# A minibinder against holo-[acyl-carrier-protein] synthase

The starting design was a 64-residue minibinder that laid two strands and a helix against a largely β-stranded face of its target, holo-[acyl-carrier-protein] synthase from Maridesulfovibrio salexigens.

Starting design: MSRELLEEYRDLKIYLDRERDVLIFEFPDMTFEVPVKGLNPHEIARLAVKQLKEQDEEERRRRR

Target: MIIGLGIDITELDRIKRSLDKYGERFAEKILTPAEIELIPAKNPVPYVAARFAAKEAAVKALGTGFAEGITFHTIEITRLDSGAPQLNFLGKALERSKSMGVEGIHISITHGRDTAAAVVVLEK

Co-folded model of the target and the binder:
């Protein structure tokens, strides 16, 4: 049973401008330390944009947005051995997911030339 | 390729590929897949479009 869904589409240029203006501070605001360690050296914009989109989609799926202690750092995207993304809720986001009865989390992320997109589906 | 169009909104098309058991989200510059995995694919597609419509309505409100 689907109990939450989020979709987000983020322009790469928006992320590029933020990275150009704020540098590491912007990346640190969006990404966990583990995610920062995996930033591609040559072209970080698609990586950051995809995770930004994924985290926006995640909080929409939780039904809260970034509120009540739910921040970019309470959501972490890791990769399975297959290369597929895995979304993990931490802290207040984890508490919210448990209160909703979430038993399964599905995430898809990608980017093209100009945009990044993510879909998060929460099931019971 | 046998895929069924479930929803369409602006530049987004959402297809169901029953053989691979995935939804295909197609944008002009990218395509990605959402595994169905025993979920209702029509509900996923409908909810995704509903959310995009709500975001557009909120954006129009802010421009007033």
């Amino acid at each position: 049973m689907i109990i939450g869904l989020g979709i987000d589409i983020t322009e790469l240029d928006r992320i590029k401008r933020s990275l150009d203006k704020y540098g590491e501070r912007f990346a640190e605001k969006i990404l966990t330390p583990a995610e920062i360690e995996l930033i591609p050296a040559k072209n970080p914009v698609p990586y950051v944009a995809a995770r930004f989109a994924a985290k926006e989609a995640a909080v929409k799926a939780l039904g809260t947005g970034f509120a009540e202690g739910i921040t970019f750092h309470t959501i972490e995207i890791t990769r399975l051995d297959s290369g597929a993304p895995q979304l993990n809720f931490l802290g207040k986001a984890l508490e919210r997911s448990k209160s909703m009865g979430v038993e399964g989390i599905h995430i898809s992320i990608t980017h093209g030339r100009d945009t990044a997109a993510a879909v998060v589906v929460l099931e019971k | 390729m046998s895929r069924e169009l479930l929803e369409e909104y602006r530049d987004l098309k959402i297809y169901l590929d029953r053989e691979r058991d995935v939804l295909i989200f197609e944008f002009p510059d990218m395509t990605f897949e959402v595994p169905v995995k025993g979920l209702n694919p029509h509900e996923i597609a409908r909810l995704a479009v509903k959310q995009l419509k709500e975001q557009d309505e909120e954006e129009r409100r802010r421009r007033r």

The binder's fourth strand made a backbone hydrogen bond from Glu33 to target Ser108, while binder Phe25, Phe32 and Val34 gathered around target Val119. The helix ran past target Ile2, Leu5 and Ile7 and reached target Lys60. All structures and outcomes here are computed predictions, and real binding may differ.

Below, residues belong to the binder unless marked as the target's.

## p.Glu7Met and p.Gln51Tyr

The candidate with p.Glu7Met and p.Gln51Tyr ranked far lower than the starting design. In the helix, Gln51 had hydrogen-bonded to the backbone of target Leu5 and Ile7, whereas tyrosine only rested against that leucine. Position 7 made no lasting contact, so the lost bonds are the likelier cause, though neither substitution was isolated.

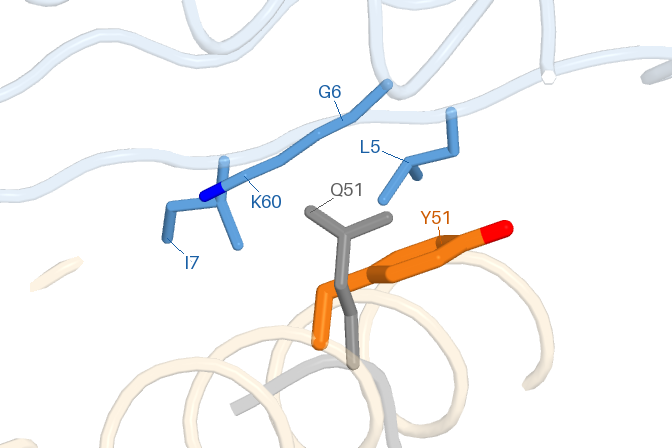
The p.Gln51Tyr site, with the old side chain gray, the new one orange, and target Leu5, Gly6, Ile7 and Lys60 blue. Here and below, any dashes link polar atoms that lie close in one sampled model; a bond that most other predictions lack is treated as absent in the text.

## p.Thr31Ser and p.Gln55Glu

With p.Thr31Ser and p.Gln55Glu, the design ranked higher and became the current lead. Helix position 55 traded hydrogen bonds to target Lys60 and the target Ile7 backbone for a salt bridge with that lysine. Strand position 31 only grazed target Thr110 in either form, making the charge pairing the more plausible contributor.

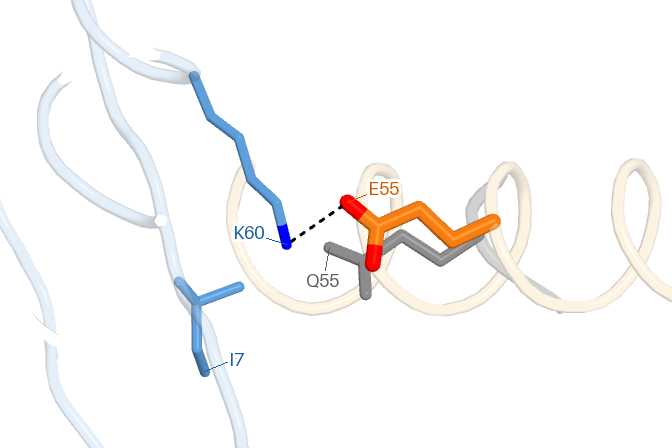
The p.Gln55Glu site beside target Ile7 and Lys60.

## p.Met30Gly and p.Gln51Tyr

Combining p.Met30Gly with p.Gln51Tyr was computed to be strongly unfavorable. From the fourth strand, Met30 had covered target Thr110 to Gly112 and Thr115 to Ala117, a patch that glycine vacated. Tyrosine again lost the backbone hydrogen bonds, and its presence in both steep drops suggested a poor fit for the ring.

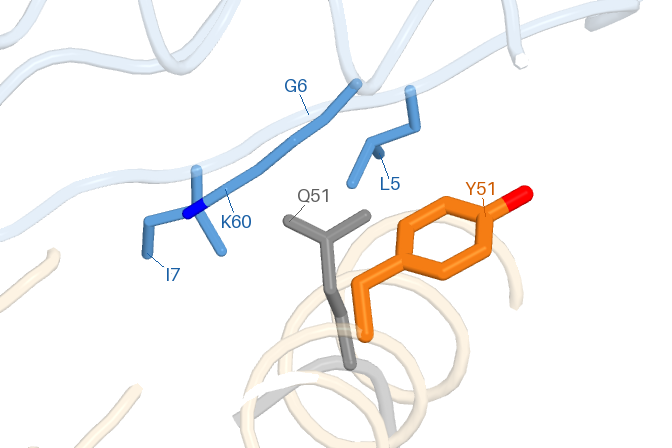
The p.Gln51Tyr site with target Leu5, Gly6, Ile7 and Lys60.

## p.Leu12Ile

The p.Leu12Ile candidate ranked about level with the current lead and was not kept. This second-strand residue moved its glancing contact from target Ile7 to target Ile9, which Leu52 stopped touching. Such a peripheral position apparently accepted either isomer.

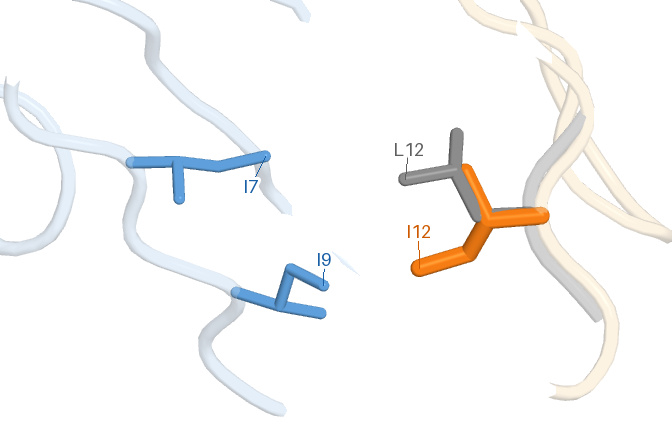
The p.Leu12Ile site near target Ile7 and Ile9.

## p.Met30Gly and p.Val49Glu

Together, p.Met30Gly and p.Val49Glu ranked lower. The methionine's packing disappeared, as did the contact of Leu52 with target Ile9, although Asp29 gained hydrogen bonds to target Thr115. Helix position 49 never steadily engaged the target, so any part it played is not evident from the contacts.

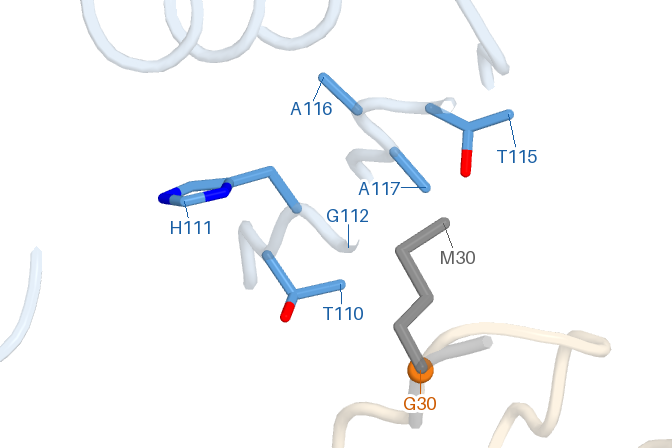
The p.Met30Gly site facing target Thr110 to Gly112 and Thr115 to Ala117.

## p.Asp29Pro and p.Met30Arg

The adjacent substitutions p.Asp29Pro and p.Met30Arg were computed to be highly unfavorable. Loop residue Asp29 had hydrogen-bonded to the backbone of target Arg113 and Asp114. Neither replacement held a contact, and the binder shifted on the target. Proline cannot make those side-chain bonds, and arginine may have been too large and charged for the methionine's site.

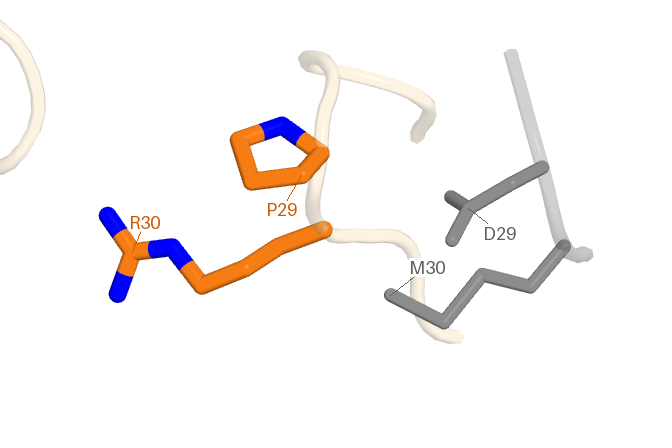
The p.Asp29Pro and p.Met30Arg sites, with the old binder overlaid on the new pose.

## p.Val34Leu

On its own, p.Val34Leu was computed to be favorable, and it was carried forward. This fourth-strand residue kept its contact with target Val119 and now reached target His106. Nearby, Leu39 met the same histidine and Ile44 met target Val121. The longer nonpolar side chain probably filled space that valine had left open.

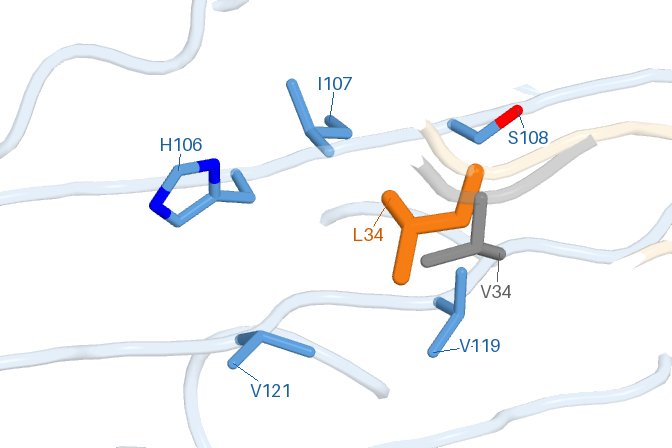
The p.Val34Leu site among target His106, Ser108, Val119 and Val121.

## p.Phe27Asp and p.Ile44His

A candidate carrying p.Phe27Asp and p.Ile44His ranked far lower. In the current lead, Phe27 on the third strand lay against target Ile9 and Ala117, and Ile44 on the helix against target Ile2, Leu5 and Val121. The candidate could not be placed reliably, so its contacts are unknown, but polar groups presumably suited these greasy patches poorly.

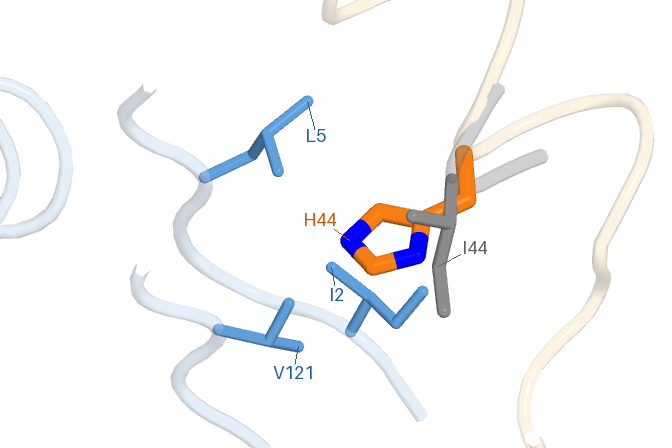
The p.Ile44His site with target Ile2, Leu5 and Val121.

## p.Leu47Met

Introducing p.Leu47Met left the ranking essentially unchanged, and the current lead stood. From the helix, methionine kept the contact with target Leu5 and added target Ile2, but the extra reach brought no evident benefit.

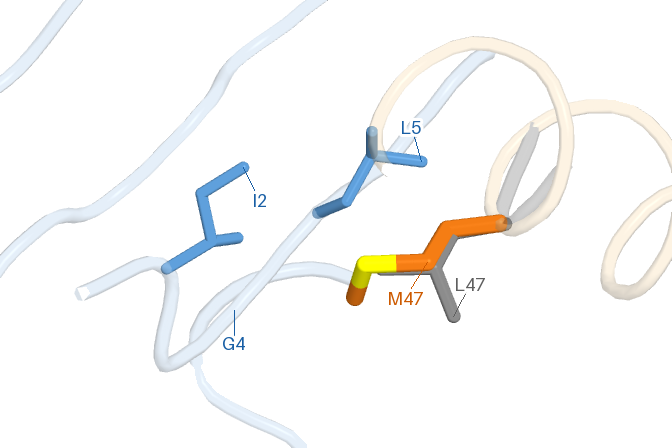
The p.Leu47Met site near target Ile2, Gly4 and Leu5.

## p.Leu52Ala

Trimming a helix side chain with p.Leu52Ala was computed to be unfavorable. Leucine had touched target Ile7 and Ile9, and alanine held neither. Asp29 also lost its bonds to the backbone of target Arg113 and Asp114, suggesting that the leucine's bulk helped seat neighboring parts of the binder.

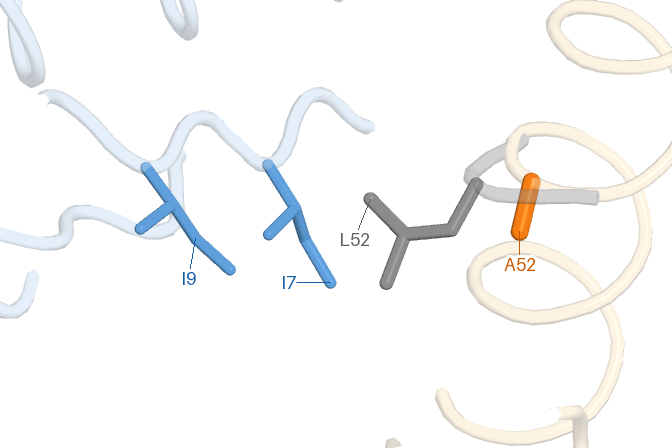
The p.Leu52Ala site beside target Ile7 and Ile9.

## p.Met30Gly

Tried alone, p.Met30Gly ranked about the same as the current lead and was not adopted. All the methionine's contacts vanished, while Asp29 gained a bond to the target Thr115 backbone. That broad packing was apparently dispensable in this background, which cautions against blaming glycine alone for the earlier drops.

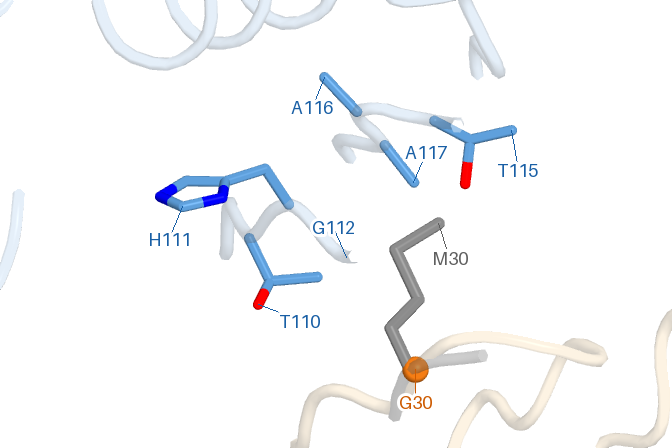
The p.Met30Gly site with target Thr110 to Gly112 and Thr115 to Ala117.

## p.Met30Gly and p.Leu34Val

When p.Met30Gly came with the reversion p.Leu34Val, the candidate ranked far lower. Besides the methionine's packing, it lost the contacts of positions 34 and 39 with target His106 and of Ile44 with target Val121. Since glycine alone had been neutral, this pointed to Leu34, which may matter even more without Met30.

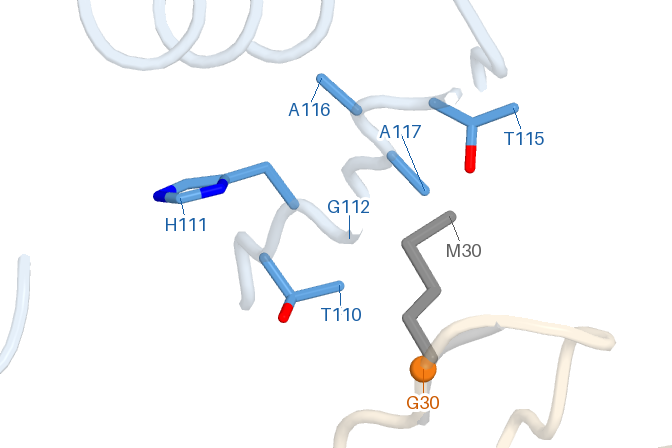
The p.Met30Gly site opposite target Thr110 to Gly112 and Thr115 to Ala117.

## p.Glu33His and p.Leu47Phe

The pair p.Glu33His and p.Leu47Phe ranked lower. Histidine preserved the main-chain bond to target Ser108, and phenylalanine spread across target Ile2 to Leu5. Farther off, Phe27 left target Ala117 and Asp29 released the backbone of target Arg113 and Asp114. The ring may have gained local contact at the expense of the overall fit, though histidine could also have contributed.

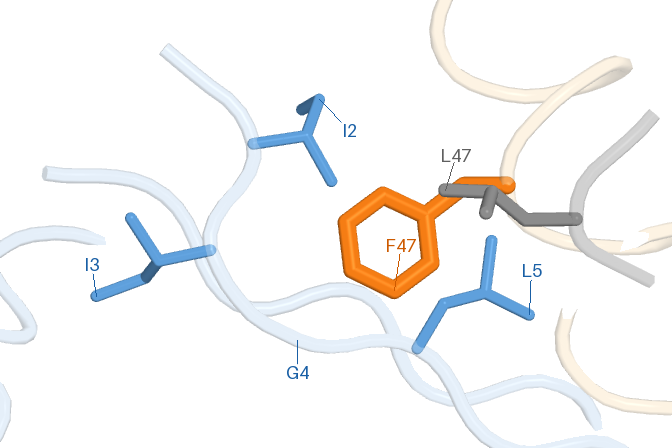
The p.Leu47Phe site along target Ile2, Ile3, Gly4 and Leu5.

## p.Met30Thr and p.Gln51Thr

The combination of p.Met30Thr and p.Gln51Thr was computed to be roughly neutral and was not retained. Thr30 hydrogen-bonded to target Thr110 and the target His111 backbone, and Ser31 added a backbone bond to target Thr110. Thr51 touched target Ile7 but lacked the glutamine's hydrogen bonds. Gains along the strand may have offset losses at the helix.

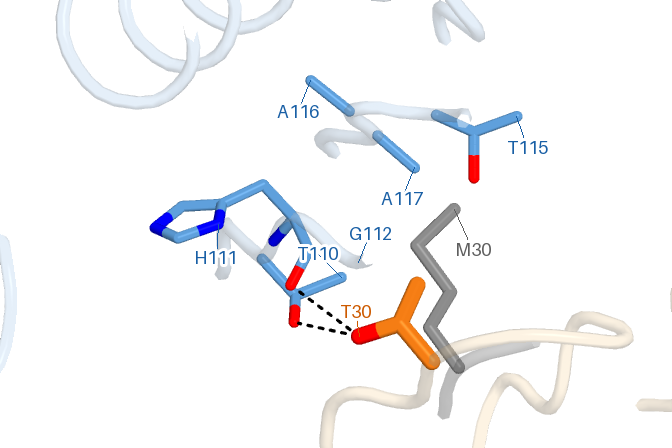
The p.Met30Thr site near target Thr110, His111 and Gly112.

## p.Leu34Glu and p.Asn40Ser

With p.Leu34Glu and p.Asn40Ser, the design ranked far lower. Glutamate hydrogen-bonded to target Ser108 but gave up the packing against target His106 and Val119. Loop position 40 merely brushed target Ile2 either way, so a charge in the leucine's nonpolar seat is the likelier explanation.

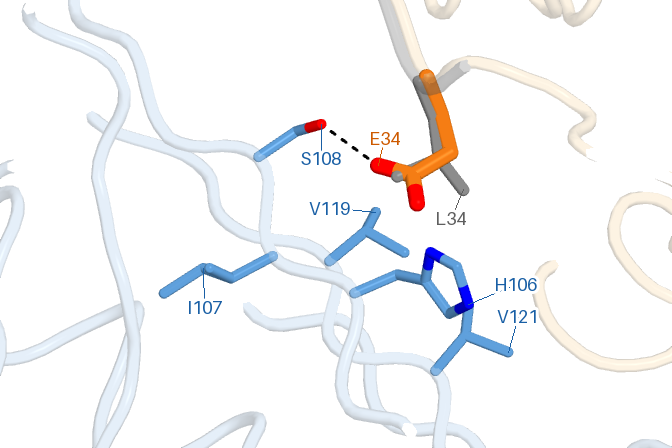
The p.Leu34Glu site among target His106, Ser108, Val119 and Val121.

## p.Phe27Leu and p.Leu47Met

The candidate with p.Phe27Leu and p.Leu47Met ranked higher, and both substitutions entered the current lead. Leu27 kept target Ile9 but no longer reached target Ala117, Met47 added target Ile2, and Asp29 gained a bond to the target Thr115 backbone. Because Met47 alone had been neutral, the gain probably came from Leu27 or the pairing, perhaps by letting the adjacent loop settle.

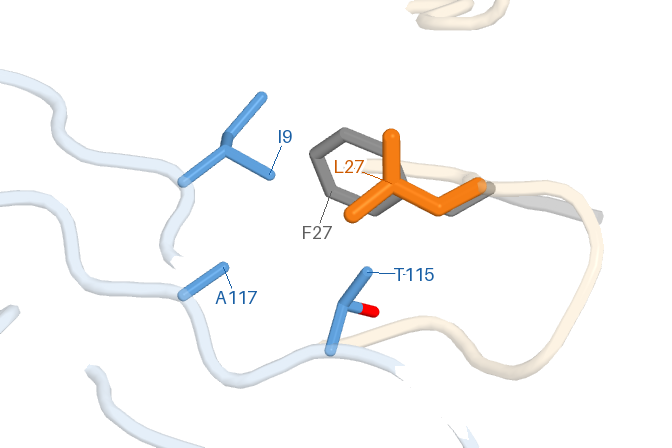
The p.Phe27Leu site beside target Ile9, Thr115 and Ala117.

## p.Met30Ala and p.Leu39His

Pairing p.Met30Ala with p.Leu39His was computed to be unfavorable. Alanine only skimmed the methionine's patch. In the loop, His39 touched target Ile2 and hydrogen-bonded to target Glu123 but left target His106, while Ile44 lost target Val121. Given the earlier tolerance of glycine at position 30, disturbed packing around position 39 seems the more probable cause.

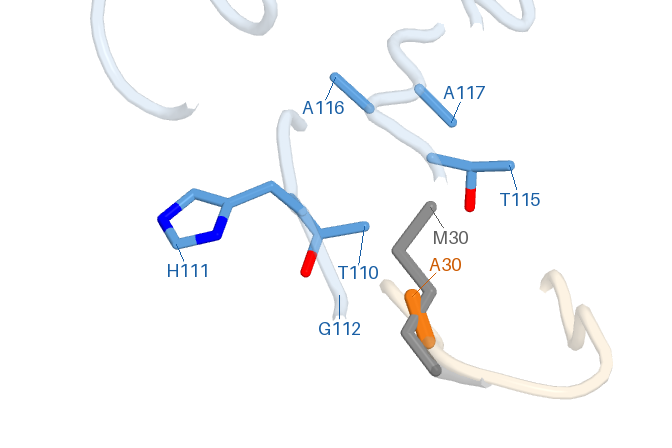
The p.Met30Ala site facing target Thr110 to Gly112 and Thr115 to Ala117.

## p.Leu27Phe and p.Gln51Pro

The reversion p.Leu27Phe, together with p.Gln51Pro, ranked far lower. Phenylalanine still touched target Ile9, but proline kept none of the glutamine's contacts, and Ala48 lost target Ile7. Proline may also have distorted the helix, compounding any cost of the reversion.

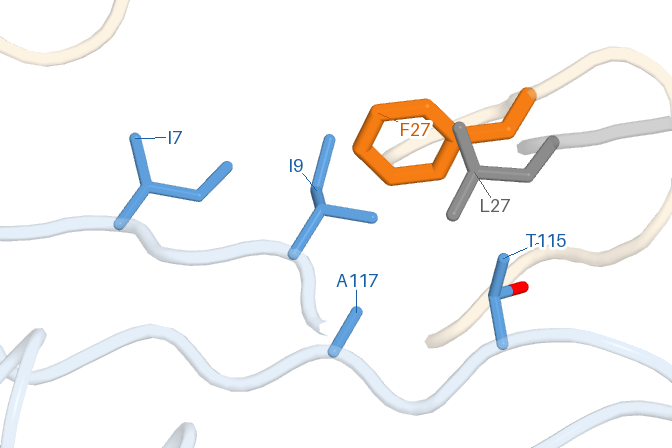
The p.Leu27Phe site with target Ile7, Ile9, Thr115 and Ala117.

## The final design

The best design carried p.Phe27Leu, p.Thr31Ser, p.Val34Leu, p.Leu47Met and p.Gln55Glu. It ranked far higher than the start, and its interface was predicted with confidence.

Final sequence: MSRELLEEYRDLKIYLDRERDVLIFELPDMSFELPVKGLNPHEIARMAVKQLKEEDEEERRRRR

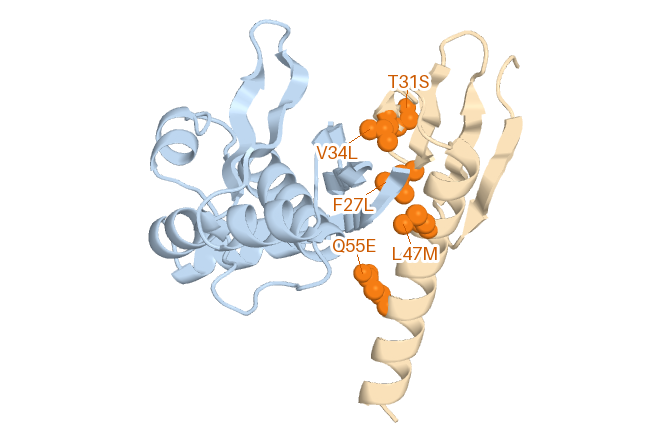
The final complex, with the target pale blue, the binder pale orange, and side chains that differ from the start as orange spheres.

## What this target wants from a binder

The predictions favored well-fitted nonpolar side chains over the target's strands. The clearest cases were Leu34, against target His106 and Val119, and Leu52, against target Ile7. Leu27 with Met47 was also favored, while support for Leu39 and Ile44 came only from paired substitutions. Phe25 and Phe32 lay on target Val119 but were never varied.

Around that core, the predictions favored polar groups with specific partners: Glu55 with target Lys60, Gln51 with the backbone of target Leu5 and Ile7, and Asp29 with the backbone of target Arg113 to Thr115. Position 33 bonded through its main chain, and position 30, despite its broad contacts, tolerated glycine when Leu34 was present.

The changes to avoid, mostly inferred from pairs, were charged or polar residues at positions 27, 34 and 44, tyrosine or proline at 51, proline at 29 with arginine at 30, and alanine at 52. Wider contact alone, as position 47 showed, did not ensure better predicted binding.